Student: The target is S-adenosylmethionine decarboxylase proenzyme from the Microgenomates group.

Target sequence: MTSTLIINQFAALIKLDKNFPENLSRLKEKGDAIIEKLGLTVVGQNHFEFTPQGITLAYILSQSHLVLHTWPELNVLHVDLMTCVPLEKDKVEGILRQVFVEEKIVEFNFKEV

Starting nanobody, numbered sequentially rather than by an antibody scheme: QVQLVESGGGLVRTGGSLRLSCAASGSIDSSSSYKWYRQAPGLQREWIATITSEGDAFYASSVEGRFTGSRENEETVYLYLNNLEPEDTAVYYCEVYLRKTKETYWGQGTQVTVSS

Structure prediction before any mutation:
Amino acid sequence: MTSTLIINQFAALIKLDKNFPENLSRLKEKGDAIIEKLGLTVVGQNHFEFTPQGITLAYILSQSHLVLHTWPELNVLHVDLMTCVPLEKDKVEGILRQVFVEEKIVEFNFKEV
Amino acid sequence: QVQLVESGGGLVRTGGSLRLSCAASGSIDSSSSYKWYRQAPGLQREWIATITSEGDAFYASSVEGRFTGSRENEETVYLYLNNLEPEDTAVYYCEVYLRKTKETYWGQGTQVTVSS
């Protein structure tokens, strides 16, 4: 029987202590790592770099999206993930913690929407 | 409703090992996901391990390589504490998250004391 459409949505607000990913190259490394560890497929991406600082990086995934937004002046980053692939809240959280281990998370607010 | 009981804490010498248990009772199902935290006197509660419903495990860098979490079933998880140091002295708590209800439950904790 065809399964019901299920949407999983997660949001994280993360404050980092050091090595904040303030340029596009560094931010793409983090986004790519998140996607790889989640086993998702990128089908498109785009970004915008704000003046004087801050980046929105958006990934279009197969029936999903991942968006990262940064506030370097506050050492804060936001992660928005929506997917139709079943993903467990605590697995997503564990992966985010792994990806940002070098940057040393000092505040972590994570919700399944 | 769900109740969690941690056990297995105690006094151990530096370099020693303990096995902590977390037993859940009540409305538990296959979506259950467990975390271990600890809290030393005067410090904030620290996340140390996650054991997902699918059996994936994640560890804080402070304990990786020394602590191992395992899942026996939907109601029972363990945390093996190896090569204990005085800095591991804390009350250890387990937490369960149920995806079906999006509810979180905590245990009352078990004391681990590591003497030098």

Tutor: Every structure and effect on binding here comes from a computer model's assessment of the interface, not from measurement.

Student: The first mutant is T52R/F58T/K102I. Binder T52 rests against target E88, D90 and K91, and binder F58 against target K91, G94, I95 and Q98. Binder K102 touches target E112 and hydrogen-bonds to the V113 backbone. What happens?

Tutor: The modelled interaction gets much weaker, with no reliable placement of the nanobody. Three contact sites change together, so none can be blamed alone.

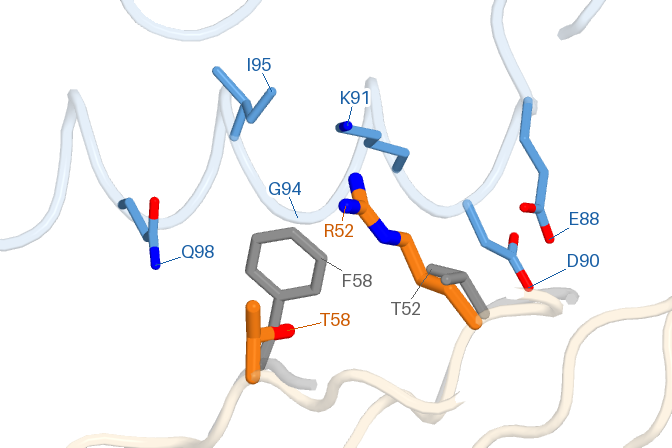
T52R/F58T overlaid on the parent's pose near target E88, D90, K91 and Q98, with old side chains gray, new ones orange and target residues blue. These views use one predicted model apiece and draw its polar contacts as dashes; only those that persist from model to model count as bonds in the text.

Student: What about S33K? This CDR1 serine hydrogen-bonds to target E88 and D90.

Tutor: It is expected to reduce affinity sharply, and the pose becomes uncertain. Lysine complements those acids in charge, but probably cannot fit where a short hydroxyl does.

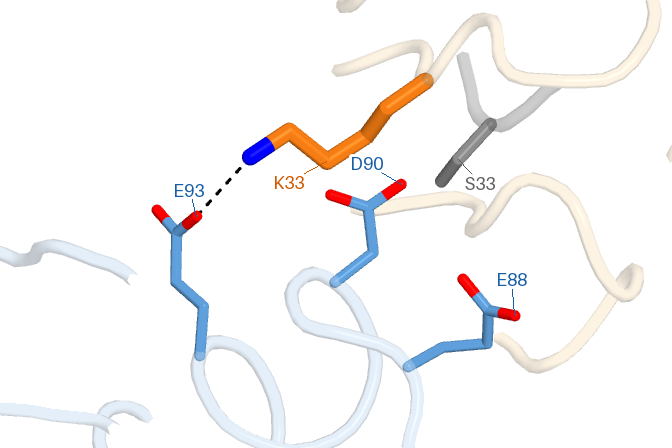
S33K beside target E88, D90 and E93.

Student: In I28V/K102R, binder I28 has no steady target contact, while K102 in CDR3 meets target E112 and V113.

Tutor: This pair is expected to enhance affinity and becomes the parent. V28 still makes no steady contact. R102 keeps lysine's contacts and adds a salt bridge to target E112. Its broad guanidinium group pairs well with a carboxylate and plausibly explains the gain, though neither mutation appears alone.

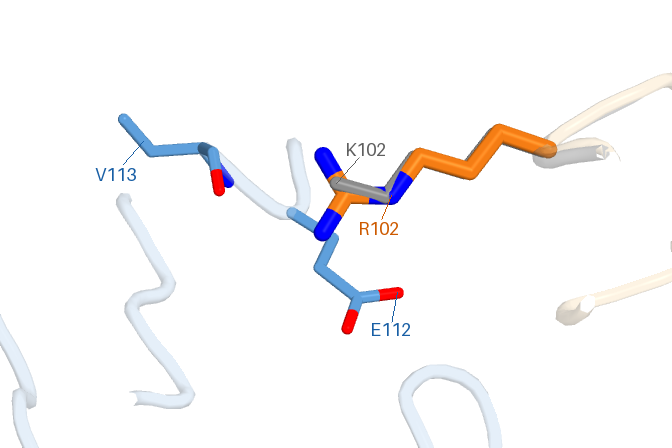
K102R with target E112 and V113.

Student: S33R/Y97F changes that serine along with CDR3's Y97, which lies against target K89 and hydrogen-bonds to E112.

Tutor: Predicted binding is far weaker, with no dependable pose. Losing either hydroxyl could matter, as could arginine's bulk.

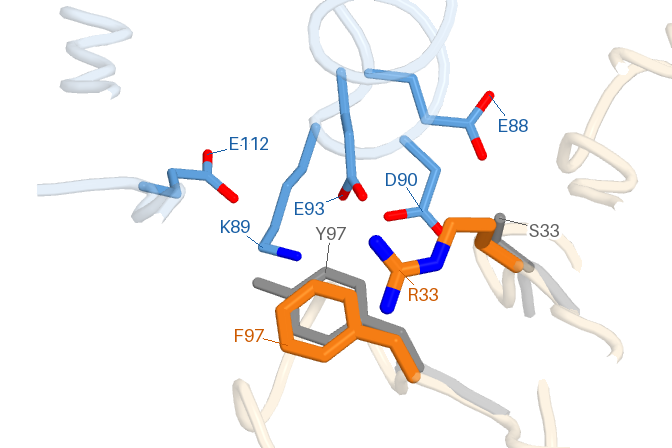
S33R/Y97F overlaid on the parent's pose near target E88, K89, D90 and E112.

Student: And S33G/F58W? It removes the side chain facing target D90 and enlarges the ring over target G94 and I95.

Tutor: Expected affinity falls steeply, and the new contacts are unclear. Glycine has no hydroxyl to offer, and tryptophan may crowd the target helix, but their effects cannot be separated.

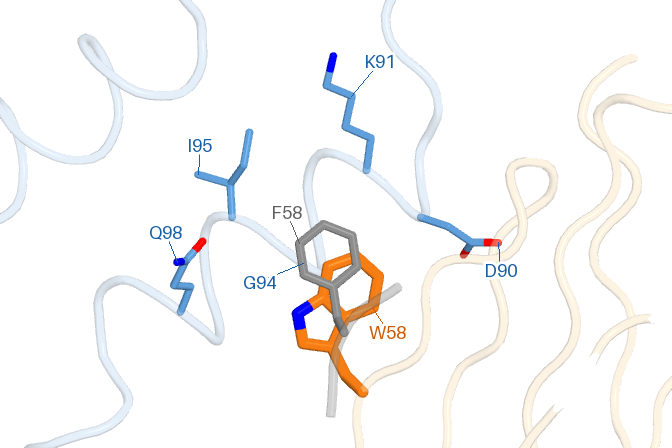
F58W against target K91, G94, I95 and Q98.

Student: F58Y alone adds just a hydroxyl to that CDR2 ring on the helix.

Tutor: Even that makes the modelled interaction much weaker, leaving no trustworthy pose. Target G94 has no side chain, so a ring can lie close to the helix, perhaps with no room or partner for a hydroxyl.

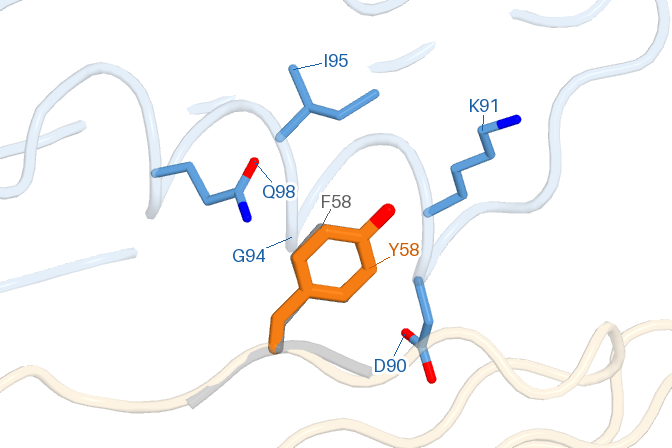
F58Y against target K91, G94, I95 and Q98.

Student: What does Y97N do, replacing the tyrosine that contacts target K89 and E112?

Tutor: It is expected to reduce affinity greatly. N97 only grazes target K89 and D90, and the bond to E112 is gone. Asparagine seems too small to replace a ring lying along lysine's hydrocarbon stem.

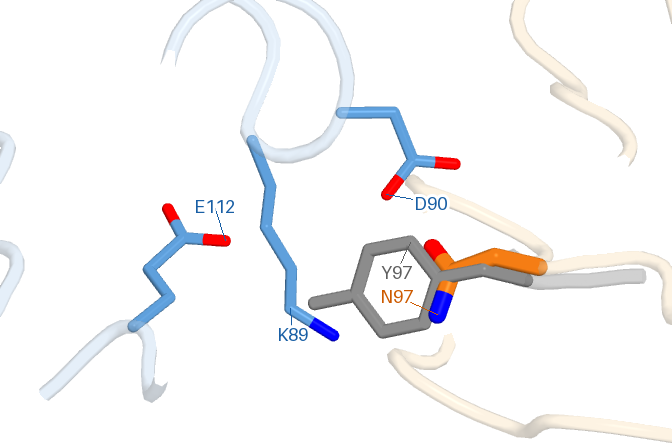
Y97N near target K89, D90 and E112.

Student: Next is S53K. This CDR2 serine hydrogen-bonds to target E88 through both backbone and side chain.

Tutor: The modelled interaction weakens drastically, and no clear pose emerges. The serine's close hydrogen bonding probably matters more than an opposite charge on a long chain.

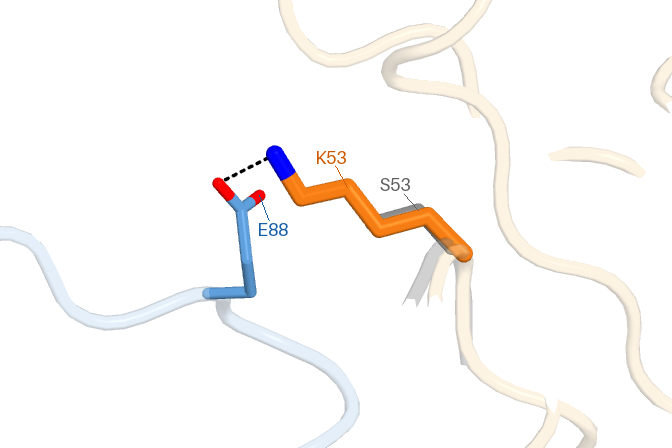
S53K beside target E88.

Student: How about S33N/F58Y, at the serine by target E88 and D90 and the ring on the helix?

Tutor: Predicted affinity drops far below the parent's, with the placement unresolved. F58Y does that by itself, so this says little about asparagine.

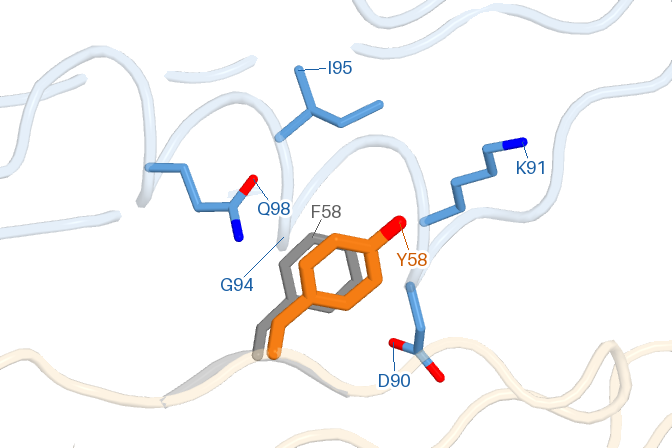
F58Y near target D90, K91, G94, I95 and Q98.

Student: E54D shortens a CDR2 acid that sits near the like charge of target E88.

Tutor: Expected affinity is essentially unchanged, so the parent stays. D54 gains a salt bridge to target K91 but remains near E88, and that lingering repulsion may limit any benefit.

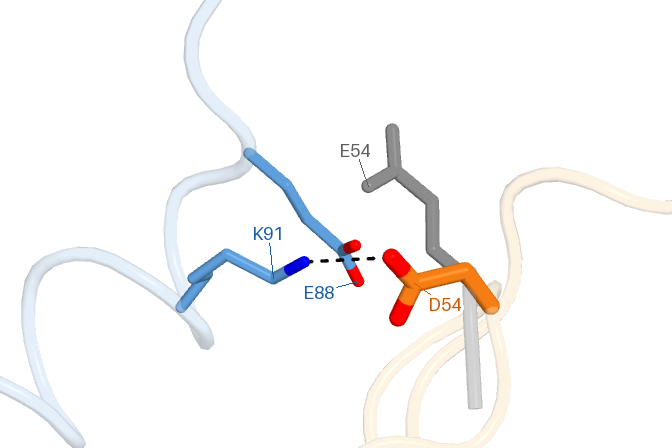
E54D with target E88 and K91.

Student: S33D/Y97R/R99H changes the serine by target D90 and the tyrosine on K89. Binder R99 hydrogen-bonds to target N8 and the L87 backbone, and forms a salt bridge with E112.

Tutor: The modelled interaction gets far weaker and lacks a credible pose. Repulsion is a possible cause, with aspartate placed near target acids and arginine near target K89, but losing R99's contacts may also contribute.

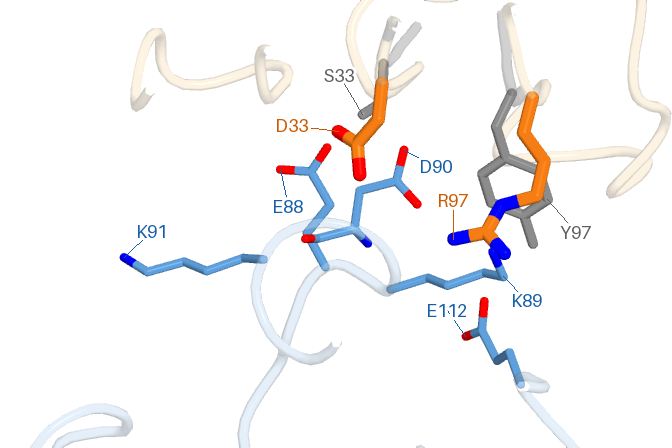
S33D/Y97R overlaid on the parent's pose near target E88, K89, D90 and E112.

Student: S53T keeps a hydroxyl where serine bonds to target E88. How does it fare?

Tutor: A large loss of affinity is expected, and the pose is uncertain. Since lysine also fares badly here, the site may be too tight even for an extra methyl group.

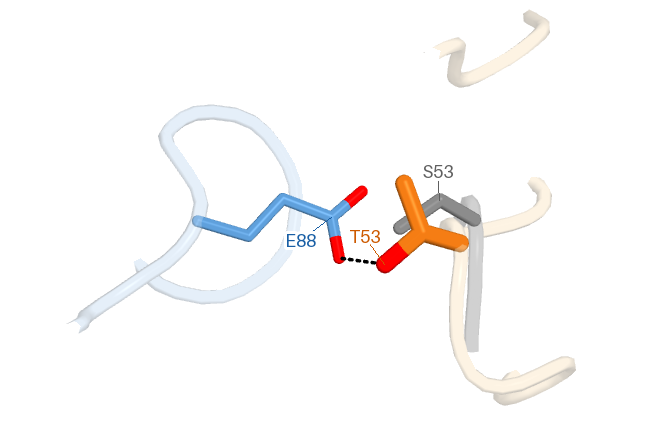
S53T beside target E88.

Student: And S53T/Y97F, which also removes the hydroxyl bonded to target E112?

Tutor: Again the modelled interaction is much weaker, without a reliable placement. S53T is enough to account for that, leaving the effect of Y97F unknown.

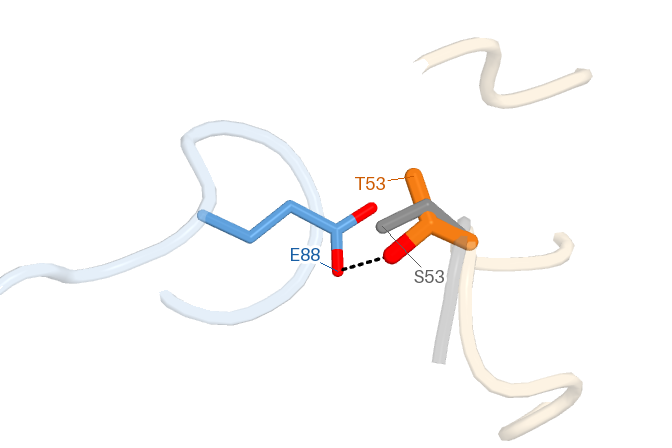
S53T with target E88.

Student: R99Q puts a neutral amide in place of the CDR3 arginine that reaches target N8, L87 and E112.

Tutor: The modelled interaction gets stronger, and this mutant becomes the parent. Q99 hydrogen-bonds to target E112 and the K89 backbone. Elsewhere, binder E54 no longer sits near target E88, and binder F58 loses contact with target K91. A shorter, uncharged side chain may suit the space beside target K89 well enough to outweigh the lost salt bridge.

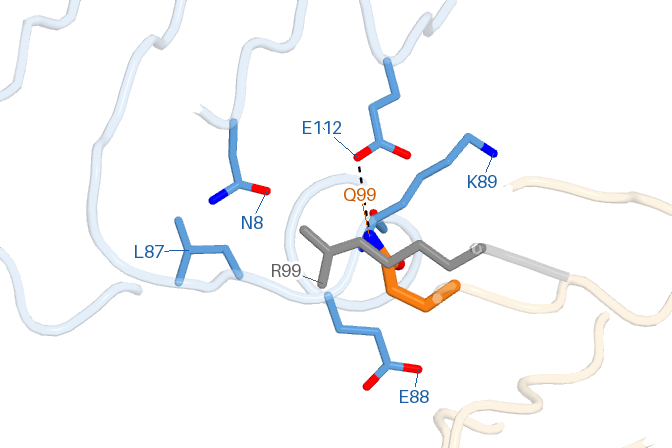
R99Q among target N8, L87, E88, K89 and E112.

Student: Y97H/T104D changes the ring on target K89 and a CDR3 threonine with no steady target contact.

Tutor: Predicted binding stays about level, so neither mutation is kept. H97 still lies against target K89, while D104 makes no lasting contact. Binder positions 97 and 99 both lose their hydrogen bonds to target E112, suggesting that the ring matters more than those bonds.

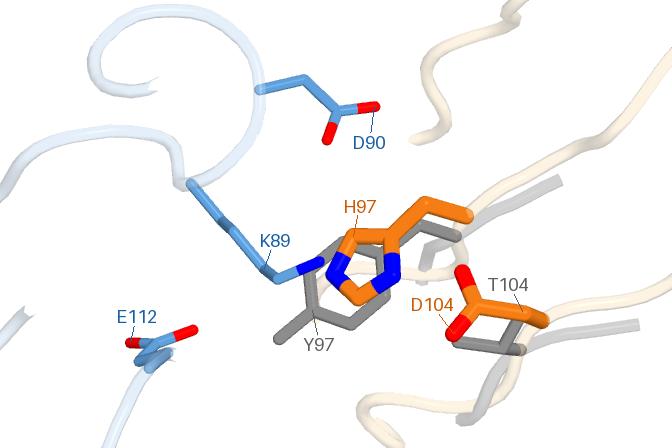
Y97H/T104D with target K89, D90 and E112.

Student: What about T52N? In this parent, the threonine rests against target K91.

Tutor: It is expected to reduce affinity severely, and no convincing pose remains. Threonine's compact, branched shape may provide packing that a more polar amide cannot.

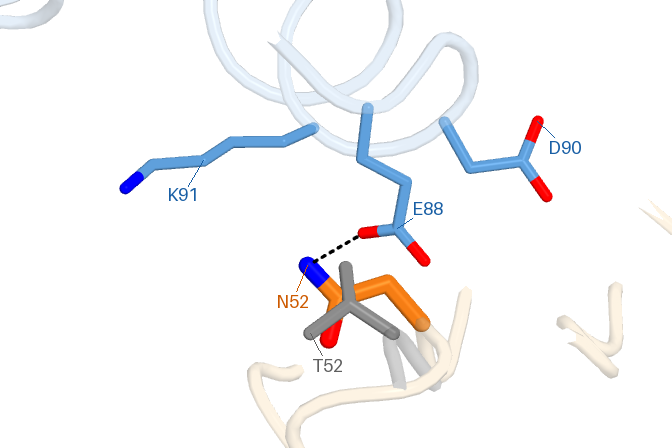
T52N near target E88, D90 and K91.

Student: In T50A/D56E/Y97H, binder T50 touches target D90, binder D56 forms a salt bridge with target K91, and binder Y97 contacts target K89 and E112.

Tutor: Together they are expected to enhance affinity, and all three are kept. A50 only brushes target D90, E56 retains the salt bridge, and H97 stays on target K89, though positions 97 and 99 again lose their bonds to target E112. Binder K35 now presses against target D90, and binder F58 regains target K91. A smaller residue at 50 and a longer acid at 56 may let the surfaces settle together, but no single mutation can be credited.

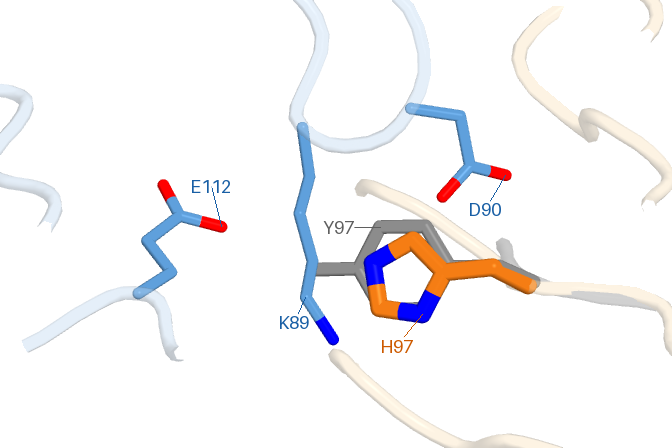
Y97H near target K89, D90 and E112.

Student: Which design comes out best overall?

Tutor: The one carrying I28V/T50A/D56E/Y97H/R99Q/K102R. Its interface is confidently predicted, and its modelled interaction is far stronger than the starting nanobody's.

Final sequence: QVQLVESGGGLVRTGGSLRLSCAASGSVDSSSSYKWYRQAPGLQREWIAAITSEGEAFYASSVEGRFTGSRENEETVYLYLNNLEPEDTAVYYCEVHLQKTRETYWGQGTQVTVSS

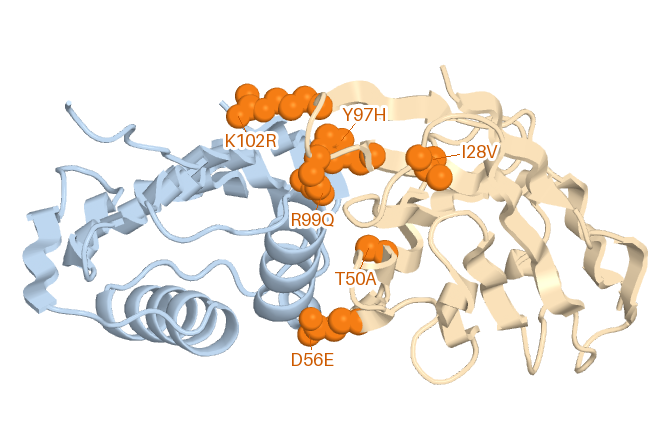
The final complex, with the target pale blue, the binder pale orange and side chains that differ from the start as orange spheres.

Student: So what does this target want from a binder?

Tutor: The predictions favor small hydroxyl side chains at its acidic patch, with binder S33 bonding to target D90 and binder S53 to target E88. Along the target helix they favor binder T52 against K91 and the plain phenyl ring of binder F58 over G94 and I95. Position 97 appears to need a ring, tyrosine or histidine, on target K89, and glutamine is preferred to arginine at 99, where it ends up against target E88.

Salt bridges complete the modelled interface, joining binder K35, E56 and R102 to target D90 and E93, K91, and E112 respectively. Binder K35 is never varied, nor is framework W47, which rests on target R97.

The predictions argue against lysine at binder 33 or 53, however attractive the charge looks, and against asparagine at 52 or 97. They also disfavor additions as small as a methyl on S53 or a hydroxyl on F58.